Antibody mutations against a Nectriaceae cyanovirin-N domain-containing protein

The target was a cyanovirin-N domain-containing protein from Nectriaceae, possibly a single domain of it, with this sequence: MAFSQSSRNVRLENHTLYADCLEEDNKTWHPTQMDLDRVLGNIDGSFQWGKKAFSKSARNIALEGDSVLKASLENEVGTYGPNQQVNLDEHIANINGELKPYKIN

The site spanned helices, strands and loops, with charged side chains beside nonpolar ones. The binder was an antibody Fv, numbered sequentially along each chain, that started as: VH: EVQLVQSGAEVKKPGASVKVSCKASGYTFTKYDIHWVRQAPGQGLEWIGYIRPDEGETTYARKFQGRVTMTADTSTSTVYMELSSLRSEDTAVYYCARVRPYSVDTLEYWGQGTLVTVSS VL: DVQVTQSPSSLSASVGDRVTITCRSSQSDPWLSFFNYVSWYLHKPGKAPQLLIYENSNRASGVPDRFSGSGSGTDFTLTISSLQPEDFATYYCQQDLYPPPTFGQGTKVEIK

Structure prediction before any mutation:
């Protein structure tokens, strides 16, 4: 299940995602965080899940809404192009109040 | 050639502080995180924390929170780890290590280690 | 914190033997196989640790072909296909998906 549908106060500080995630009891909102540099990388100017350290070659890192990560990413020739984006709901879930990496399908 | 050269061995009394340096060369200093790992006699590897030299961002293991401070000096390409309120169980070899490209925690290049001995 | 547990804690083997060391993560999420999060290090007395394997199975630069890593999900293996005298060392696995990164307790390989 996409984390954004069961989370509130979603924010990004640099490369760390913060949220209050609803636990399975449907009552408790648990403060949690996830370092996106552990699950996202930059390959030739594009976000790639399963790689790491995207923030080391990114500029203008921002979160649009609750789930869309945007940044300008350095390509193989060392230049930064137009903003790229990735939907964090693709591979991040709320598992009983915790943000966790998740493979959909 | 990537090199991490650490300061020399230290002998300290309980309650003192120690500051170990790690001078980096052979790469763009601000592009890679530096981690600190120690090994006490007869023990395995223990992670202490890391610093991102470009921003000075630090993360410390819970066990060391409040006693460790890591800093970076970009003008000399040197990171420092300071451990305060030393105890005998802090006797260990302390290593700095640089991450691999496109990694956060995979430690590719290691300093030679600094023996810190805490004796009463 | 996520723990990684190595097996065995120590072993003795002869030059030329095939050696297998395992590493098991305490986290059992069913989607872990999507991520390559285990590294292996070699550590000899008086020397700095040396990275052998990263992202489950990739050999680090300069590491001989006799070292290989395999596994996914929660179970990971370092294999030395033909043990050499210089392979006497303690080996550590490390997970880096869940902060803080954690090392296994170590496996001491002794040459008979």
């Amino acid at each position: 299940m996409a984390f954004s549908q069961s989370s509130r106060n979603v924010r990004l500080e640099n490369h760390t995602l913060y949220a209050d995630c609803l636990e399975e009891d449907n009552k408790t909102w648990h403060p949690t965080q996830m370092d996106l540099d552990r699950v996202l990388g930059n390959i030739d100017g594009s976000f790639q899940w399963g790689k790491k350290a995207f923030s080391k070659s990114a500029r203008n890192i921002a979160l649009e809404g609750d789930s869309v990560l945007k940044a300008s990413l350095e390509n193989e020739v060392g230049t930064y192009g137009p903003n790229q984006q990735v939907n964090l709901d693709e591979h991040i879930a709320n598992i009983n109040g915790e943000l966790k990496p998740y493979k959909i399908n | 050639e990537v090199q991490l050269v650490q300061s020399g061995a230290e002998v300290k009394k309980p309650g003192a502080s120690v500051k170990v340096s790690c001078k980096a060369s052979g790469y763009t200093f601000t592009k890679y995180d530096i981690h600190w790992v120690r090994q006490a006699p007869g023990q395995g590897l223990e992670w202490i924390g890391y610093i991102r030299p470009d921003e000075g961002e630090t993360t410390y293991a819970r066990k060391f929170q409040g006693r460790v401070t890591m800093t970076a000096d970009t003008s000399t390409s040197t990171v420092y780890m300071e451990l305060s309120s030393l105890r005998s169980e802090d006797t260990a070899v302390y290593y700095c290590a640089r991450v691999r490209p496109y990694s956060v925690d995979t430690l590719e290049y290691w300093g030679q280690g600094t023996l810190v001995t805490v004796s009463s | 914190d996520v723990q990684v547990t190595q097996s065995p804690s120590s072993l003795s083997a002869s030059v030329g033997d095939r050696v297998t060391i395992t590493c098991r993560s305490s986290q059992s999420d069913p989607w872990l196989s999507f991520f390559n999060y285990v590294s292996w290090y070699l550590h000899k007395p008086g020397k700095a640790p040396q990275l052998l394997i990263y992202e489950n199975s990739n050999r680090a630069s300069g590491v001989p072909d006799r070292f290989s890593g395999s596994g996914s999900g929660t179970d990971f293996t370092l294999t030395i296909s033909s043990l050499q005298p210089e392979d006497f060392a303690t080996y550590y696995c490390q997970q880096d998906l869940y902060p803080p990164p954690t090392f296994g307790q170590g496996t001491k390989v002794e040459i008979k």

Every structure and binding effect described here was predicted by computation, not measured. Each candidate was made from and compared with the reference, the best design so far. Residues named without a chain belong to the target.

The first candidate, light-chain F35Y, was predicted to be neutral. Both rings rested against Val39, Gly50 and Pro101, so the added hydroxyl apparently offered little. The starting design remained the reference.

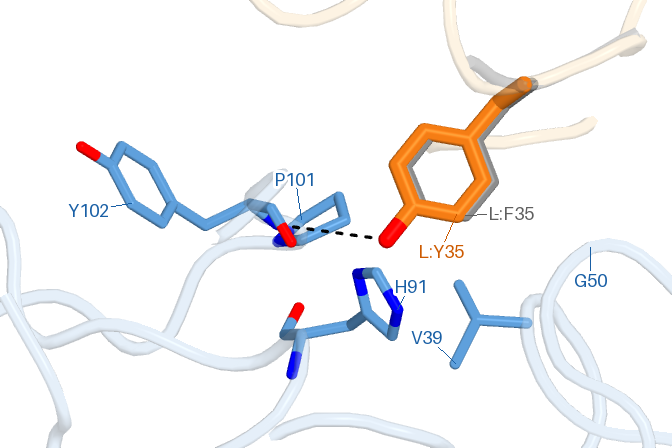
Light-chain F35Y, with the old side chain gray, the new one orange and target residues including Val39, Gly50 and Pro101 blue. These views use one predicted model apiece and draw its polar contacts as dashes; some don't hold up in repeat predictions, and the text doesn't count them.

Heavy-chain E57H with light-chain F34H, D96S and L97Y was predicted to be deleterious. In a shifted pose, heavy-chain His57 traded a hydrogen bond to His15 for bonds to Thr16 and Asp35. The light-chain mutations gave up, respectively, packing against Trp49, His91 and Lys103, a salt bridge to Lys52, and contact with Pro101. These losses may have outweighed the new bonds.

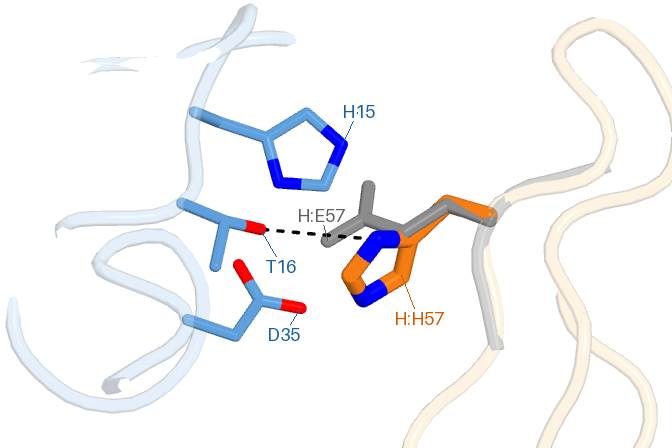
Heavy-chain E57H near His15, Thr16 and Asp35, with the old binder overlaid on the new pose.

Heavy-chain R52K, Y102D and S103E with light-chain F35L were predicted to be beneficial. Heavy-chain Glu103 formed a salt bridge with target Lys52, which serine had only grazed, and the light-chain Asn36 backbone hydrogen-bonded to the same lysine. Heavy-chain position 102 stayed peripheral, and light-chain Leu35 still covered Val39 and Pro101. Heavy-chain Lys52 lost arginine's bonds to His15, Asp37 and Ser55. Added negative charge near the target's lysines plausibly compensated, though no mutation was isolated. This candidate became the reference.

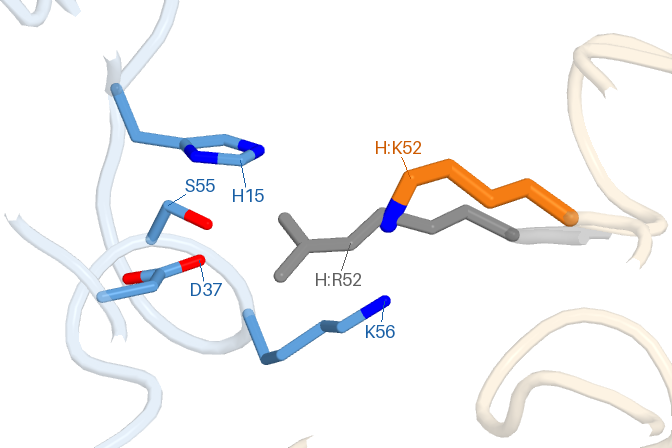
Heavy-chain R52K near His15, Asp37, Ser55 and Lys56.

For light-chain W31Y, the predicted effect was beneficial. Tryptophan had leaned on Lys100 and Pro101, whereas tyrosine lay along Tyr102, Lys103 and Ile104 and made a backbone-to-backbone hydrogen bond with Lys103. Light-chain Asp29, Leu32 and Phe34 gained packing against Lys100, Pro101 and Trp49, respectively, suggesting that the smaller ring let the whole loop settle. The mutation was carried into the reference.

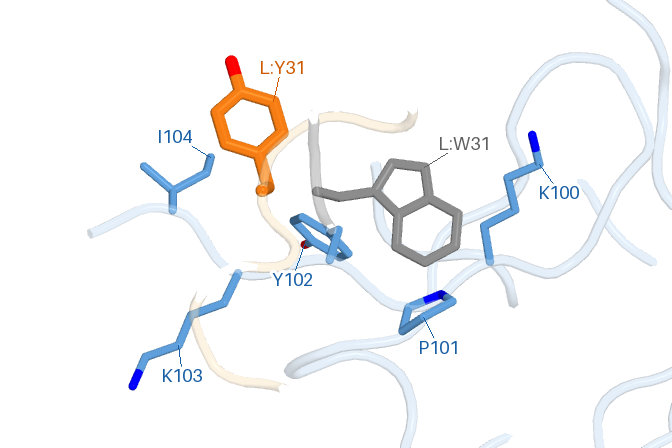
Light-chain W31Y beside the target stretch from Lys100 to Ile104.

Heavy-chain D33Y was predicted to be deleterious. Aspartate's salt bridge with Lys56 gave way to a hydrogen bond and packing, and light-chain Asn36 lost its bond to Lys52. An uncharged ring was probably a poorer partner for lysine than a carboxylate.

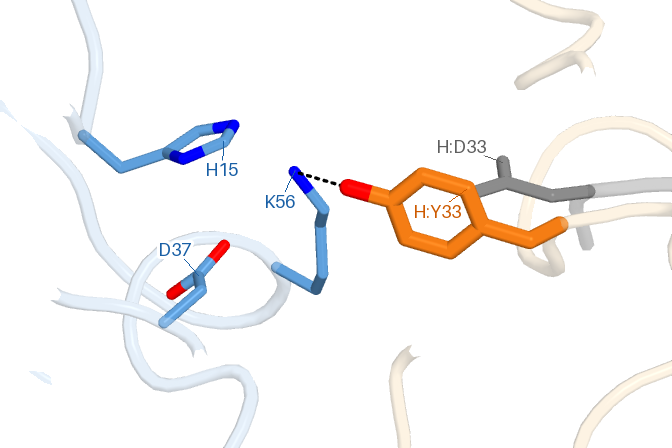
Heavy-chain D33Y near His15, Asp37 and Lys56.

Light-chain L97Y had a strongly deleterious predicted effect. Leucine had only brushed Arg38, Val39 and Pro101, while tyrosine pressed against Arg38 and Lys52 and hydrogen-bonded to the Arg38 backbone. However, light-chain Tyr31 lost its hold on Lys103, and heavy-chain Val104 left Asp37. Accommodating the ring seems to have displaced more useful contacts.

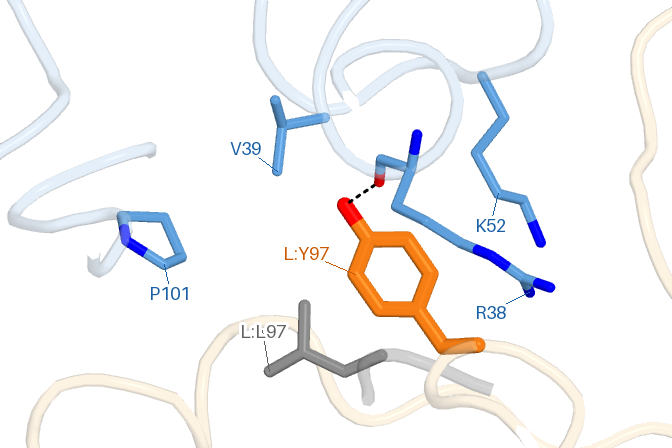
Light-chain L97Y among Arg38, Val39, Lys52 and Pro101.

Combining heavy-chain D102Y with light-chain Y31W, D96W and L97W was predicted to be strongly deleterious. The complex could not be modelled reliably, so the new contacts are unknown. The candidate introduced four large rings and removed two acids, including light-chain Asp96, which had paired with Lys52. Both crowding and lost charge were plausible causes.

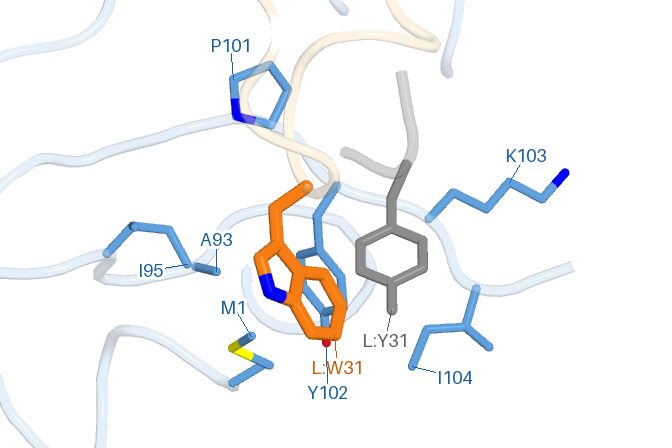
Light-chain Y31W near Ile95, Pro101, Tyr102 and Lys103, with the candidate overlaid on the earlier pose.

The prediction for light-chain N36T was strongly deleterious. Asparagine's backbone had hydrogen-bonded to Lys52, but threonine made no lasting contact. Light-chain Tyr31 also lost Lys103, and light-chain Phe34 lost Trp49. Threonine branches close to the backbone and may have reshaped the loop carrying all three binder residues.

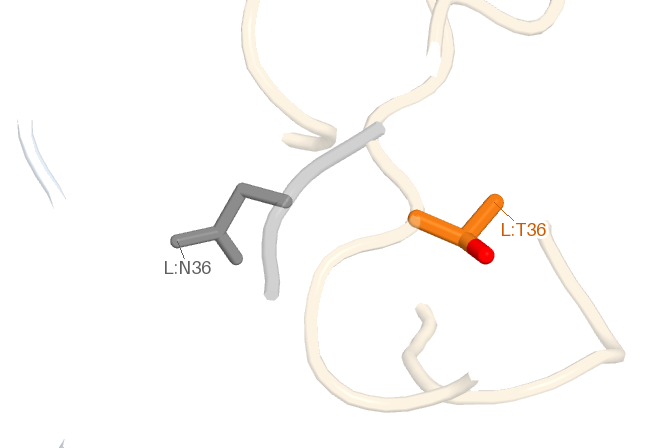
Light-chain N36T, with the old binder overlaid on the new pose and no target residue close enough to draw.

Heavy-chain D33T with light-chain F34M, L35F and Y98N was predicted to be severely deleterious. Heavy-chain Thr33 lost the salt bridge to Lys56, and light-chain Met34 kept none of phenylalanine's broad packing. The pose shifted, taking light-chain position 35 from Val39 and Pro101 to Asn105, while light-chain position 98 stayed marginal. Losing charged and aromatic anchors together probably mattered.

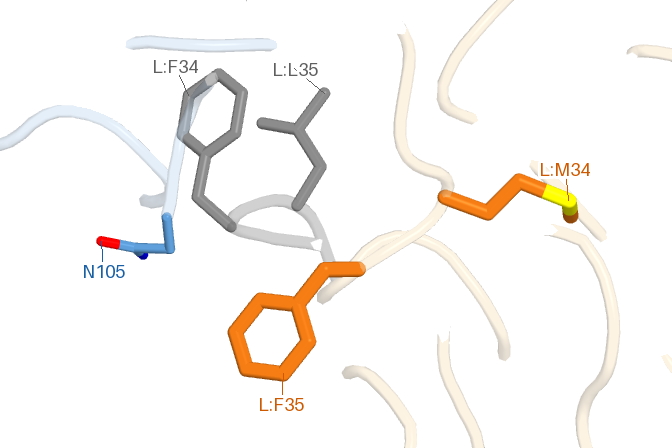
Light-chain F34M and L35F near Asn105, with the old binder overlaid on the new pose.

A candidate carrying heavy-chain K52R and E103S with light-chain L35F and Y98S was predicted to be deleterious. In an altered pose, heavy-chain Arg52 paired with Asp35 and Asp37, light-chain Phe35 packed more widely than leucine, and light-chain Ser98 made little contact. Salt bridges from heavy-chain Glu103 to Lys52 and light-chain Asp29 to Lys100 disappeared, and may have been worth more than the gains.

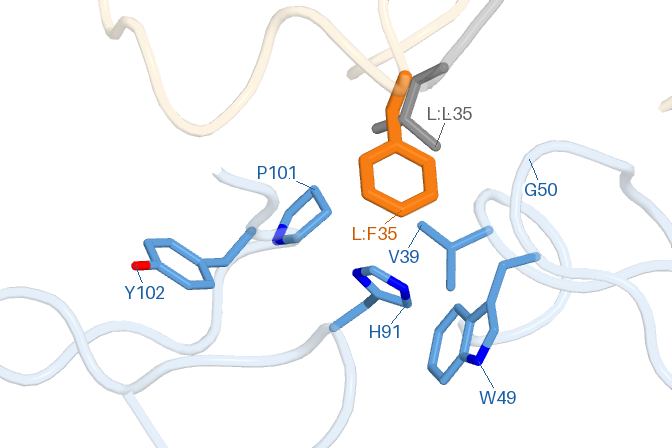
Light-chain L35F among Val39, Trp49, Gly50, His91, Pro101 and Tyr102.

On its own, light-chain F34Q was predicted to be deleterious. Phenylalanine had nestled among Trp49, His91, Pro101, Tyr102 and Lys103. Glutamine instead made hydrogen bonds with Pro101 and Asn105, and light-chain Glu55 lost its salt bridge to Lys51. This ring-rich patch apparently suited an aromatic face better than a flexible amide.

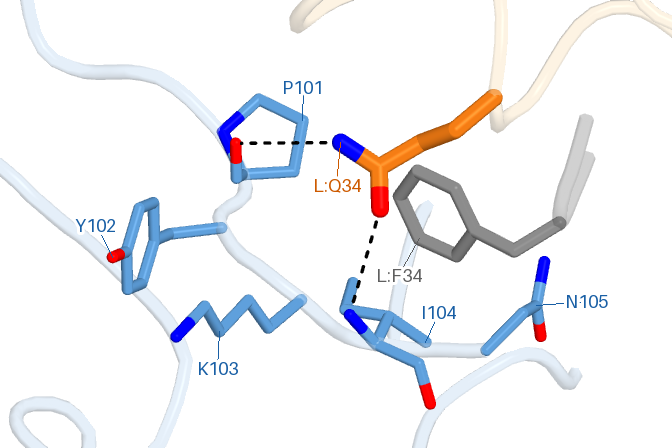
Light-chain F34Q beside Pro101 through Asn105, with the old binder overlaid on the new pose.

Heavy-chain V104M was predicted to be strongly deleterious. Methionine kept valine's packing against Asp37 and Ala53 and also reached Arg38. The contacts did not explain the penalty, although a longer, flexible side chain might have fitted only under strain.

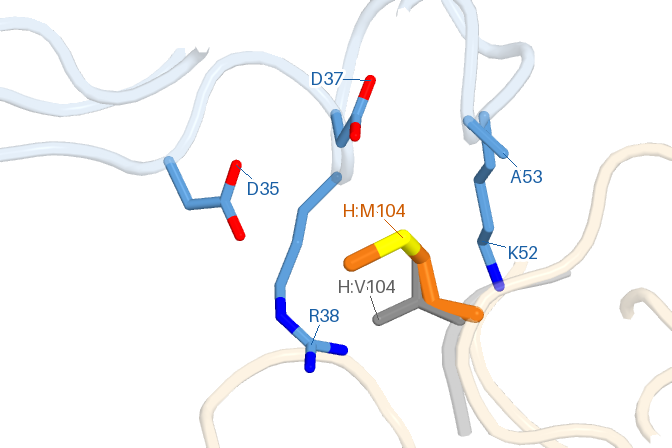
Heavy-chain V104M near Asp37, Arg38 and Ala53.

Together, light-chain Y31F, S33R, L35F and P99T had a severely deleterious predicted effect. Light-chain Phe31 lacked tyrosine's backbone bond to Lys103, and light-chain Arg33 lacked serine's hydrogen bond to Asn105. Light-chain Phe35 added contact with Ile104, and light-chain Thr99 hydrogen-bonded to Arg38 where proline had packed. A poorer fit along the target's C-terminal stretch was one possible cause.

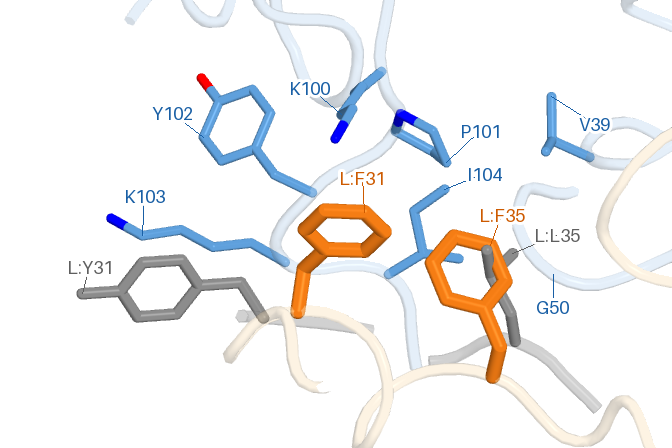
Light-chain Y31F and L35F near Val39, Gly50 and Lys100 through Ile104.

Heavy-chain D33N and D105S with light-chain D96E and Y98F were predicted to be strongly deleterious. The heavy-chain mutations reduced the salt bridges with Lys56 and Arg38 to hydrogen bonds. Light-chain Glu96 kept aspartate's contacts, and light-chain Phe98 gained packing against Pro101, leaving the two lost charges as the likeliest explanation.

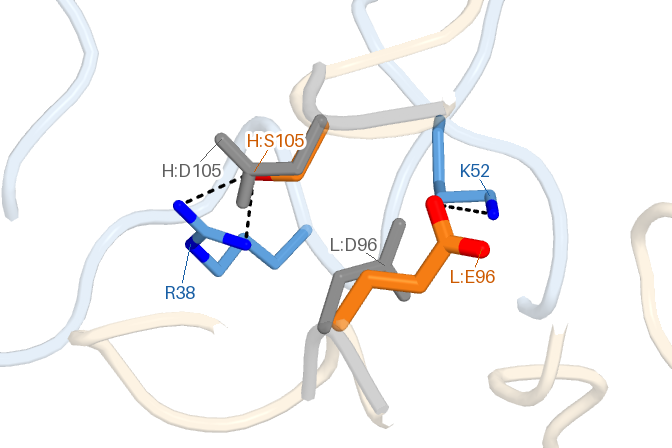
Light-chain D96E and heavy-chain D105S near Arg38 and Lys52.

For heavy-chain D33F and E103D with light-chain Y31F and D96E, the prediction was strongly deleterious. Both exchanged acids still paired with Lys52. Heavy-chain Phe33, however, merely rested against Lys56, and light-chain Phe31 lost Lys103 and Ile104 while reaching Ile95. The missing salt bridge and backbone bond probably contributed, though the acids' lengths may also have mattered.

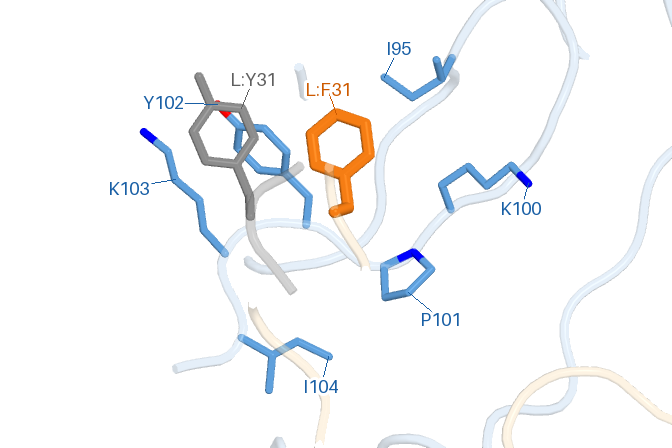
Light-chain Y31F near Ile95 and Lys100 through Ile104.

Light-chain D96R was predicted to be severely deleterious. Aspartate had made a salt bridge with Lys52 and a backbone hydrogen bond to Arg38. With arginine, no dependable arrangement of the complex emerged, but repulsion from those two basic residues was a reasonable inference.

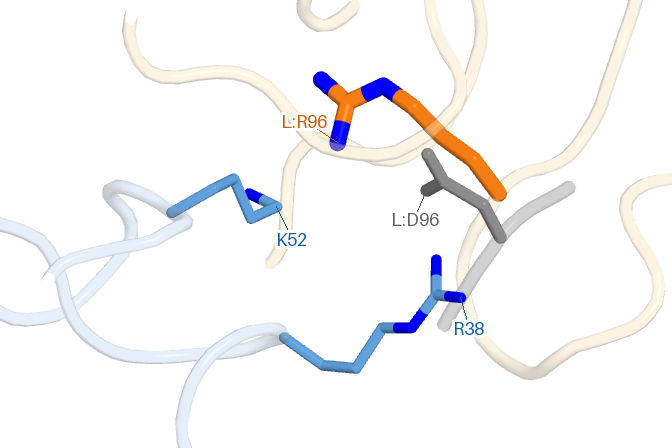
Light-chain D96R with Arg38 and Lys52.

Light-chain P30F, L35T, Y37T and E55Y were jointly predicted to be strongly deleterious. Light-chain Thr35 gave up Val39 and Pro101, light-chain Tyr55 lost the salt bridge to Lys51, and light-chain Phe30 found no stable partner. Light-chain Thr37 gained a hydrogen bond to Lys52, but heavy-chain Glu103 lost its salt bridge there. One new bond probably could not replace the lost packing and charge pairs.

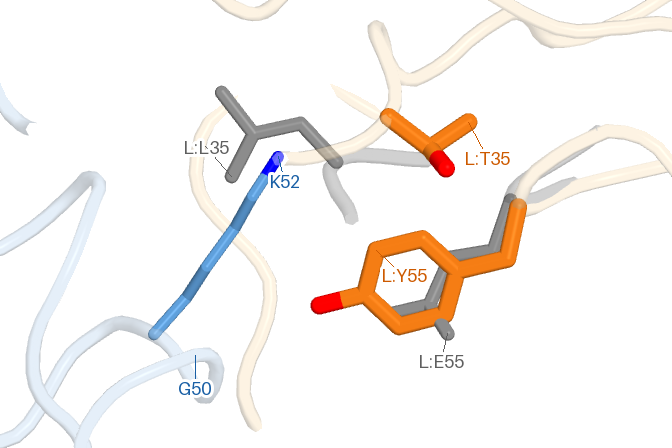
Light-chain L35T and E55Y near Gly50 and Lys52, with the old binder overlaid on the new pose.

The best design carried heavy-chain R52K, Y102D and S103E with light-chain W31Y and F35L. Its interface was modelled confidently, and the five mutations together were predicted to be strongly beneficial relative to the start. Its sequence was: VH: EVQLVQSGAEVKKPGASVKVSCKASGYTFTKYDIHWVRQAPGQGLEWIGYIKPDEGETTYARKFQGRVTMTADTSTSTVYMELSSLRSEDTAVYYCARVRPDEVDTLEYWGQGTLVTVSS VL: DVQVTQSPSSLSASVGDRVTITCRSSQSDPYLSFLNYVSWYLHKPGKAPQLLIYENSNRASGVPDRFSGSGSGTDFTLTISSLQPEDFATYYCQQDLYPPPTFGQGTKVEIK

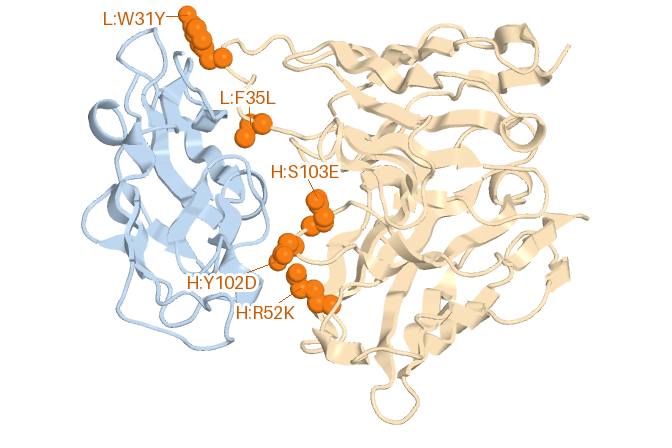
The final complex, with the target pale blue, the binder pale orange and side chains that differ from the start as orange spheres.

Overall, the predictions favored acids facing the target's basic residues: heavy-chain Asp33 at Lys56, heavy-chain Asp105 at Arg38, heavy-chain Glu103 and light-chain Asp96 at Lys52, light-chain Glu55 at Lys51, and light-chain Asp29 at Lys100. Of these, only heavy-chain Asp33 and light-chain Asp96 were tested by single mutations. The predictions also favored a closely fitted light-chain loop, with light-chain Tyr31 along Tyr102 to Ile104, aromatic light-chain Phe34 against Trp49 and His91, a nonpolar side chain at light-chain position 35 over Val39 and Pro101, and light-chain Asn36 beside Lys52.

They disfavored neutralizing or reversing the paired acids, a polar side chain at light-chain position 34, threonine at light-chain position 36, and larger replacements for light-chain Leu97 or heavy-chain Val104. Extra local contacts were generally not favored when they cost an existing salt bridge or the backbone bond to Lys103.